Student: The target is a phosphate ABC transporter substrate-binding protein from Vibrio: MHSRWLALTILFIWPICYAEDFAVITFNNELQPLRANQVKMLYRGRLNHLEGIAIKLADLPDNSPIRQQFYQALLNKTPSQMNMIWARQSFSGQSSAPYELENDSVSDVMDWLINNPNGVAYLPASLLPADVNVLYTLNN

The starting design is an 86-residue minibinder: SLFVTYLKAVDKIIDKALELVKIYSPLEVIDFSYNTMEVLDERLDELYEKYGFGAPGATEDDANLIISVMKVINFAQRRIDAIKAL

Folding the sequences together gives this model.
């Protein structure tokens, strides 16, 4: 009789504050791991070449919670703030905005990277497939 | 004119970074330059949020401040590019 009520106390509510680690990834195995300031400058449109190679960026869909969490962790920016930053960079001719994927699925990210050999994208670290070159791990 | 004094100080700091490349490795100087650029970009973000297009009460002086910060950033970027070419 007493052990059944102990199991009910384990269900006592605790909010799980979910923090997601991210990986910045590519299929270009010639690219070396990045430093934090390089990743920040890449996603701010201030850096568009790595080791002399023109880099294409992918972004998750505008409504993706994963995209929101990524930019919050990397740059402490909201989606609206990031849209304004990329609008400025595109208007000035400094950089092109990232290519916006249709879905925030692993398969869409991988398909885009296959078709863009100098492409760079991001995913939650927990969702990474094998055999991808991890350029940076963002610990959130 | 306080703003112009600030811009001249930033320019002198960047000129000193170019001189320091003779003592430090190019990678160290590039990293210093990116950290400096981050500070300038955060300032620009703040100015756009406060005085950018559509902001209530924004004036011609506010627009001129944004343009002035953009000029400093563009100048710093040209200096960083010069360091990377060494």

Where does it sit?

Tutor: Mainly through its second helix, it lies against target helices and loops bearing Arg35, Asn37, Lys40, Met41, Arg44, Arg46, Lys77 and Arg88. All structures and binding effects here are computed estimates, presumably reasonable but unmeasured. Each step alters the template, meaning the best design so far.

Student: Does Leu2 to Glu hurt binding?

Tutor: No, it is predicted to help greatly, and Glu2 enters the template. Neither side chain at this first-helix position keeps contact with the target, so the contacts don't explain the gain. Extra negative charge might suit such a basic site.

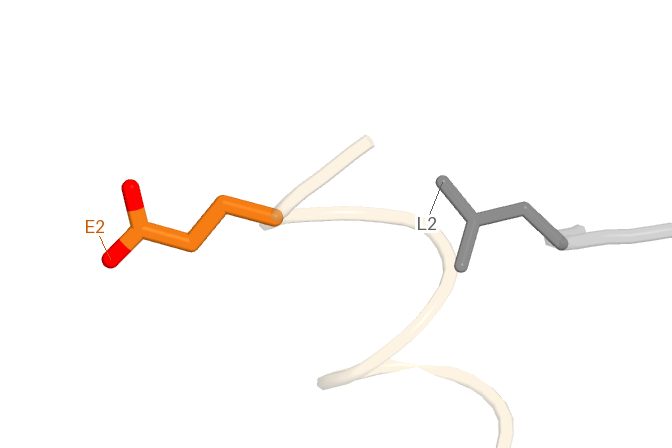
Leu2 to Glu, with the old side chain gray and the new orange; target residues, blue in other close-ups, are too distant to appear. In every panel, a dashed line is a polar contact in that particular model; only those that persist from model to model count as bonds in the text.

Student: Estimate whether Asp31 to Gly improves, impairs or maintains binding.

Tutor: It likely impairs it severely. Asp31, on the second helix, forms a salt bridge with the target's Arg35 and a hydrogen bond with its Asn37. The variant cannot be placed reliably, perhaps because glycine offers neither side-chain interaction and also loosens helices.

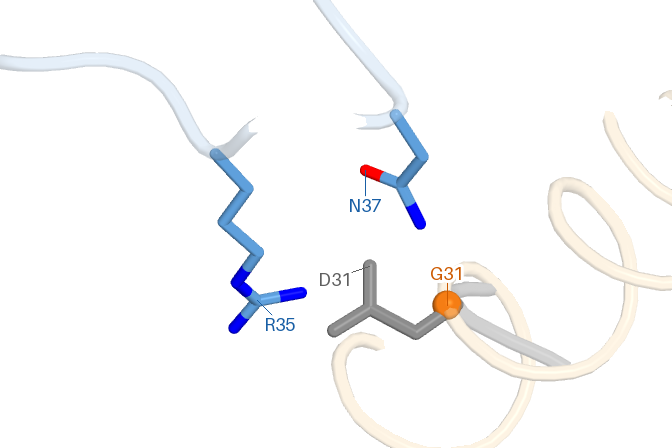
Asp31 to Gly, beside target Arg35 and Asn37.

Student: Asn35 to Phe would impair recognition of the target. True?

Tutor: True, predicted recognition falls sharply. Asn35, a turn further along, hydrogen-bonds to target Asn37, whereas phenylalanine finds no lasting partner. The binder's Asp31 also loses its bond to Asn37, and its Leu27 and Glu38 stop resting against target Arg35 and Lys40.

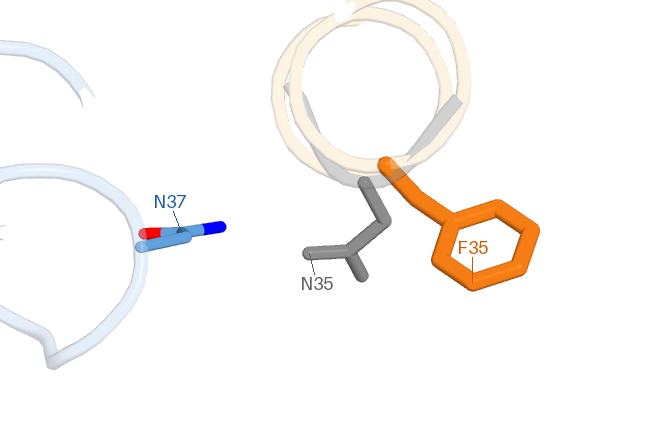
Asn35 to Phe, beside target Asn37.

Student: Would Ile73 to Lys make the binder better?

Tutor: Probably not; it looks far worse. Ile73, on the third helix, just grazes target Arg46, and with lysine no dependable arrangement emerges. A positive charge beside that arginine is plausibly repelled.

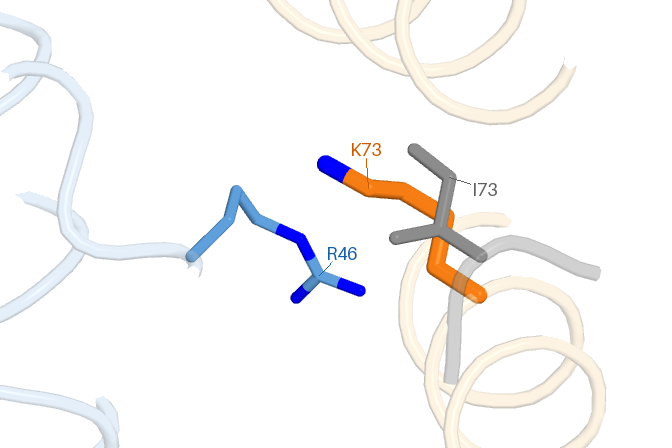
Ile73 to Lys, beside target Arg46.

Student: Sort Glu38 to Asn plus Asp45 to Arg: stronger binder, weaker binder or no change?

Tutor: A much weaker binder is predicted, with no trustworthy placement. In the template's second helix, Glu38 pairs with target Lys40, while Asp45 bridges target Arg44, Lys77 and Arg88 and touches Ile85. Removing both acids and facing those bases with arginine probably spoils the charge match, though neither substitution can be singled out.

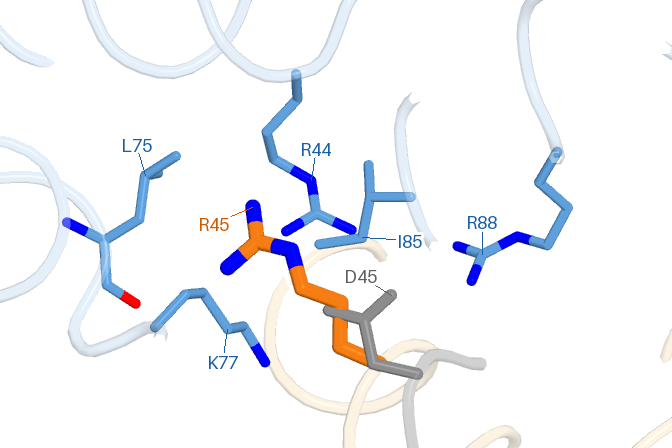
Asp45 to Arg, overlaid on the template's pose among target Arg44, Lys77, Ile85 and Arg88.

Student: If we swap Asp41 to Leu, does the binder hold on any differently?

Tutor: Yes, it is expected to lose much of its hold. Asp41, midway along the second helix, forms salt bridges with target Arg44 and Arg46. Leucine lies against both and target Met41, but cannot balance their charge. Binder Met37 also loses contact with Arg46, and a new bridge from binder Glu42 to Arg44 apparently fails to compensate.

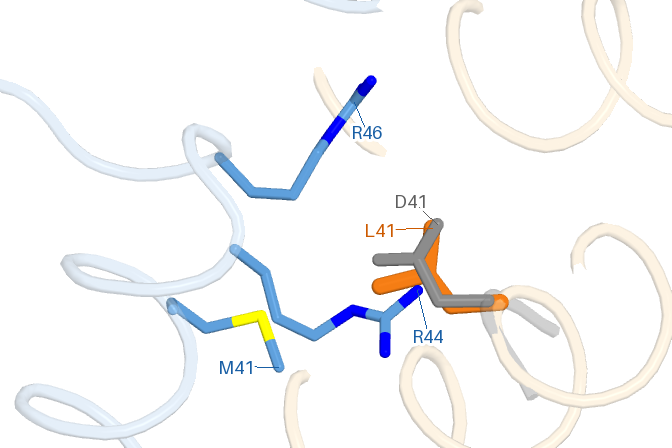
Asp41 to Leu, among target Met41, Arg44 and Arg46.

Student: Does Glu28 to Lys, together with Asp41 to Asn, hurt binding?

Tutor: Yes, predicted binding suffers badly, and the binder's position becomes uncertain. Glu28, early in the second helix, has no regular target partner. Asparagine keeps Asp41's size without the charge that pairs with the target's arginines. That fits the leucine result, but the charge reversal at 28 may contribute too.

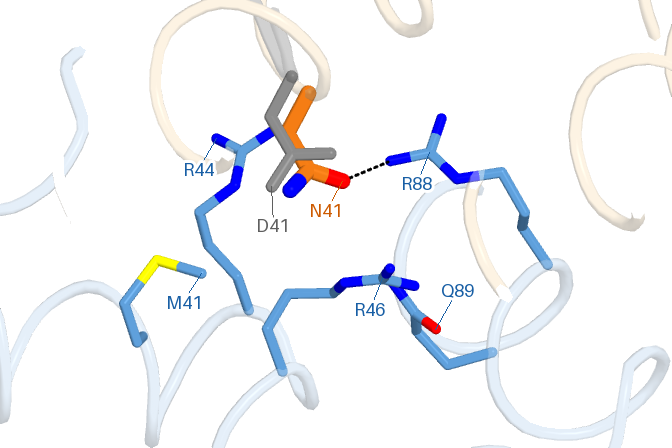
Asp41 to Asn, with target Met41, Arg44, Arg46 and Arg88.

Student: What is your estimate for Asn35 to Tyr?

Tutor: It likely impairs binding greatly. The hydrogen bond to target Asn37 goes, and tyrosine makes no stable contact instead. Binder Tyr48, Met70 and Asn74 gain contacts with target Met84, Arg88 and Arg46, respectively, without rescuing it. Both rings tried here fare poorly, suggesting a need for a small polar side chain.

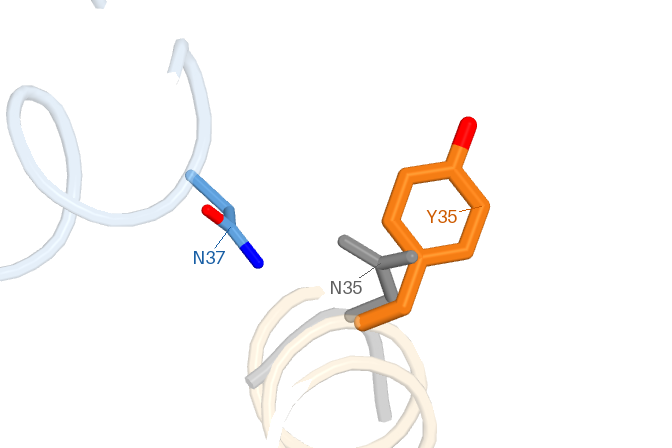
Asn35 to Tyr, beside target Asn37.

Student: Leu44 to Ala would impair recognition. True?

Tutor: True, and the predicted drop is large. Leu44, on the second helix, only brushes target Arg46 and Arg88. Alanine still brushes Arg88, and the binder's loop residue Phe53 gains contact with target Ala87 and Arg88. These contacts hardly explain the loss; leucine's bulk may support the binder's own structure.

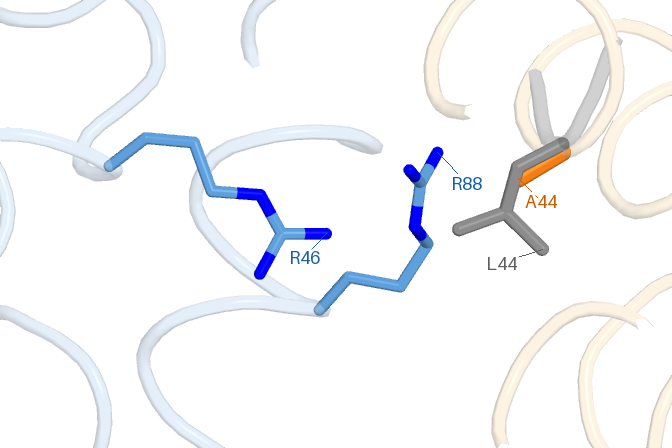
Leu44 to Ala, near target Arg46 and Arg88.

Student: Would Glu42 to Lys make the binder better?

Tutor: Probably not; it looks much worse. Glu42, on the same helix, forms a salt bridge with target Lys77. Lysine finds no steady partner, presumably because like charges repel. Binder Leu27 and Asp31 also lose packing against target Arg35, although binder Tyr34 and Phe53 gain contacts.

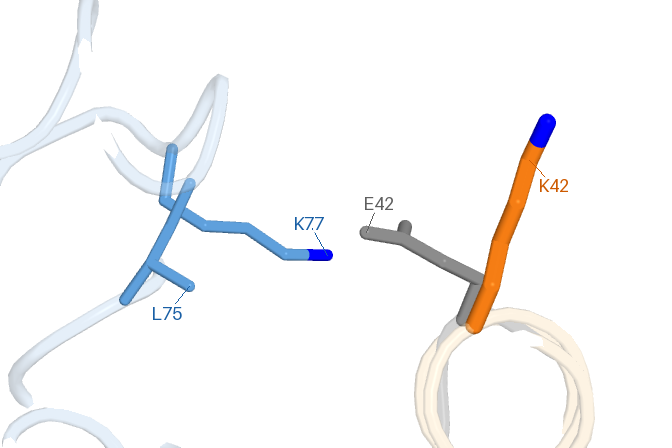
Glu42 to Lys, near target Leu75 and Lys77.

Student: Where does Glu42 to Asp belong: stronger, weaker or no change?

Tutor: Stronger, by prediction, so Asp42 joins the template. Both acids pair with target Lys77, and the contacts alone don't distinguish them. The shorter side chain may give up less freedom in forming the bridge.

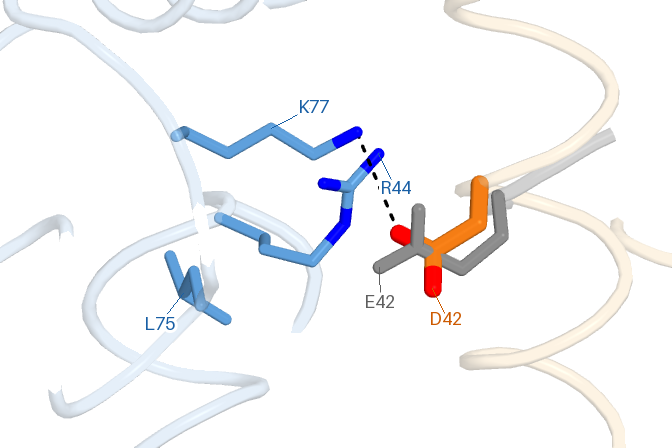
Glu42 to Asp, near target Arg44, Leu75 and Lys77.

Student: If the next step swaps Asp31 to Gln, does the hold change?

Tutor: Yes, the modelled hold is far weaker. Glutamine hydrogen-bonds to target Arg35 and Asn37, but the salt bridge to Arg35 is gone, as is binder Met37's contact with target Arg46. Taken with glycine, this suggests that position 31 needs the charge as well as hydrogen bonding.

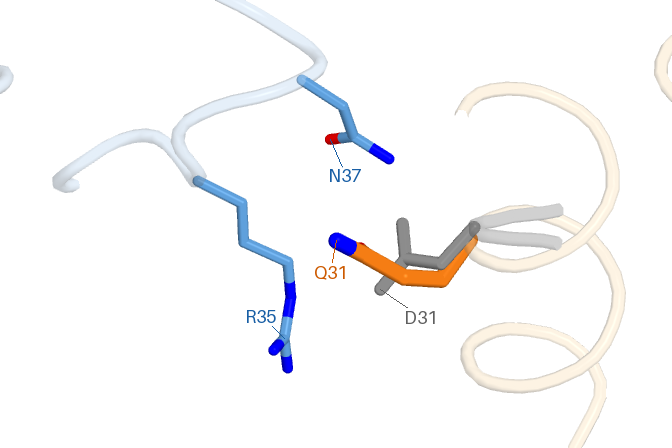
Asp31 to Gln, beside target Arg35 and Asn37.

Student: Does Leu44 to Lys hurt binding?

Tutor: Yes, heavily, according to the prediction. Leucine lightly touches target Arg46, whereas lysine brings positive charge close to both Arg46 and Arg44 of the target. Repulsion is plausible, but since alanine also fares badly, losing the large hydrophobic side chain may matter too.

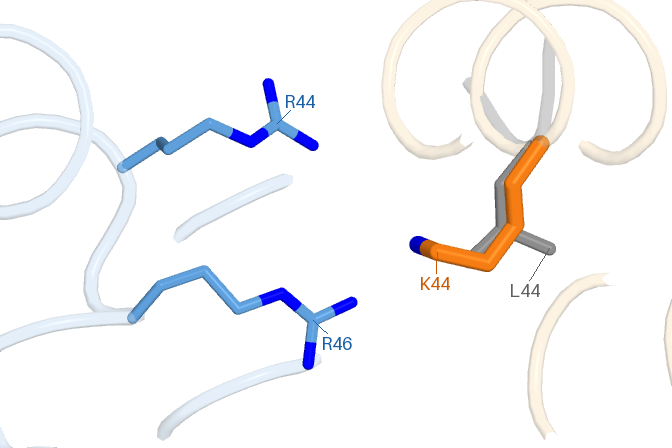
Leu44 to Lys, near target Arg44 and Arg46.

Student: Would you estimate that Tyr34 to Asn improves, impairs or maintains binding?

Tutor: It likely impairs it by a wide margin. Tyr34, on the second helix, lays its ring against target Asn37 and Met41. Asparagine is probably too small to cover that patch, and the variant has no convincing docked position.

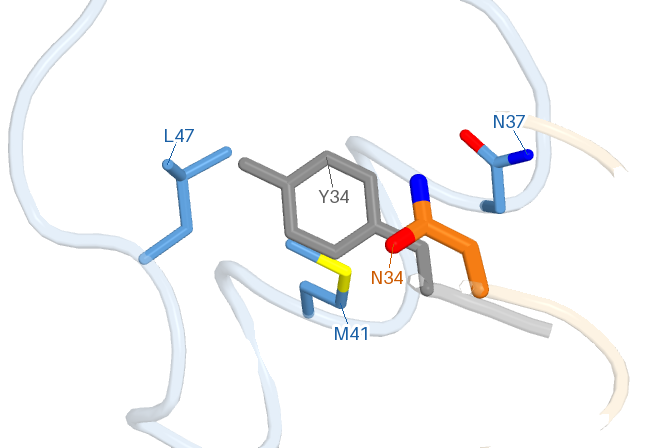
Tyr34 to Asn, with target Asn37, Met41 and Leu47.

Student: Tyr34 to Phe with Glu49 to Met would impair recognition. True?

Tutor: True, computed recognition is far poorer. Phenylalanine keeps the ring's contacts with target Asn37 and Met41, but binder Asn35 loses its bond to Asn37. Late in the second helix, Met49 trades glutamate's hydrogen bond to target Gln81 for contact with target Met84. The missing hydroxyl, the missing acid or both could be responsible.

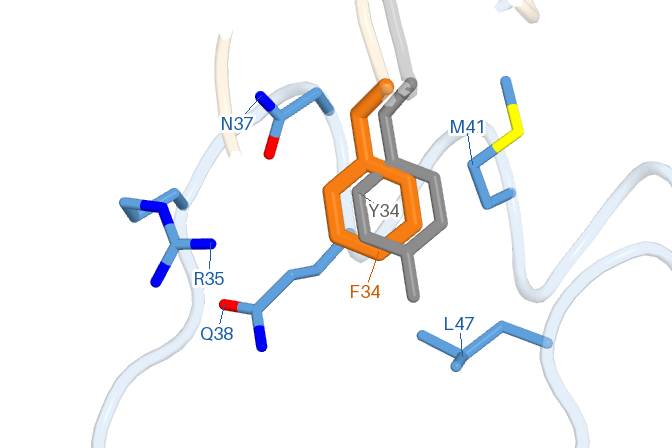
Tyr34 to Phe, with target Arg35, Asn37, Gln38 and Met41.

Student: Would Val69 to Ile with Phe75 to Lys make the binder better?

Tutor: Probably, yes, and both enter the template. Neither third-helix position keeps contact with the target, before or after. Elsewhere, binder Glu49 now nestles against target Gln81, and binder Phe53 against target Arg88 and Phe91. The helices may settle a little differently, but neither substitution can take the credit alone.

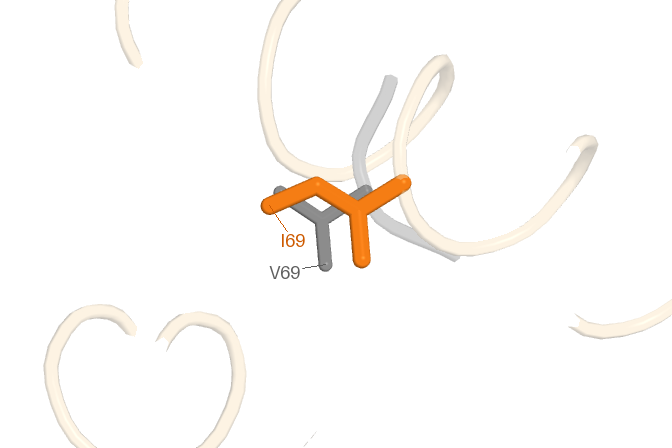
Val69 to Ile, with no target residue near enough to draw.

Student: Sort Ile73 to Tyr: stronger, weaker or no change?

Tutor: Much weaker, as modelled. Tyrosine keeps isoleucine's contact with target Arg46 and adds a hydrogen bond. However, binder Met37 loses contact with that arginine, and binder Gln77 loses its bond to the arginine's backbone. Considering lysine too, a compact nonpolar side chain seems to fit best.

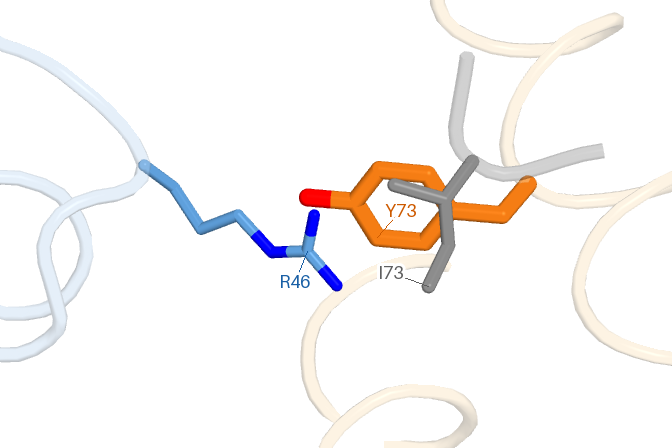
Ile73 to Tyr, beside target Arg46.

Student: Which design is best overall?

Tutor: The one carrying Leu2 to Glu, Glu42 to Asp, Val69 to Ile and Phe75 to Lys. Its interface is confidently modelled, and it is predicted to bind far better than the start: SEFVTYLKAVDKIIDKALELVKIYSPLEVIDFSYNTMEVLDDRLDELYEKYGFGAPGATEDDANLIISIMKVINKAQRRIDAIKAL

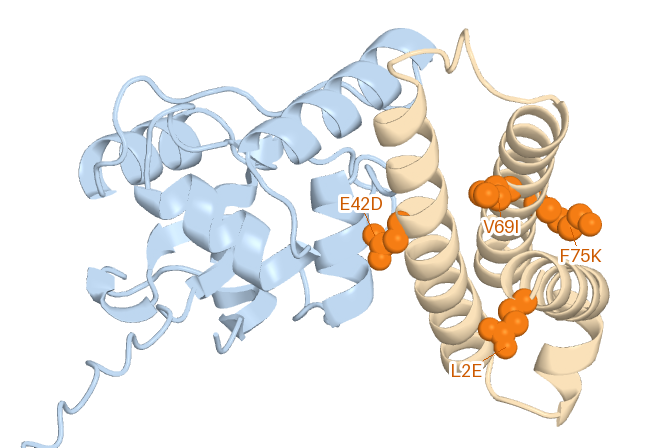
The final complex, with the target pale blue, the binder pale orange and side chains that differ from the start as orange spheres.

Student: What does this target want from a binder?

Tutor: The predictions favor a row of acids along the second helix, matched to the target's bases: Asp31 to Arg35, Glu38 to Lys40, Asp41 to Arg44 and Arg46, Asp42 to Lys77, and Asp45 to Arg44, Lys77 and Arg88. Around those acids they favor Tyr34 over target Met41, a small polar Asn35 beside target Asn37, and nonpolar Leu44 and Ile73. Binder Glu49 and Phe53 extend the interface, and positions outside it can matter too.

They disfavor neutralizing the acids, placing positive charge near the target's bases, shrinking binder positions 34 or 44, and putting aromatic rings at 35 or 73, even where a ring adds a hydrogen bond.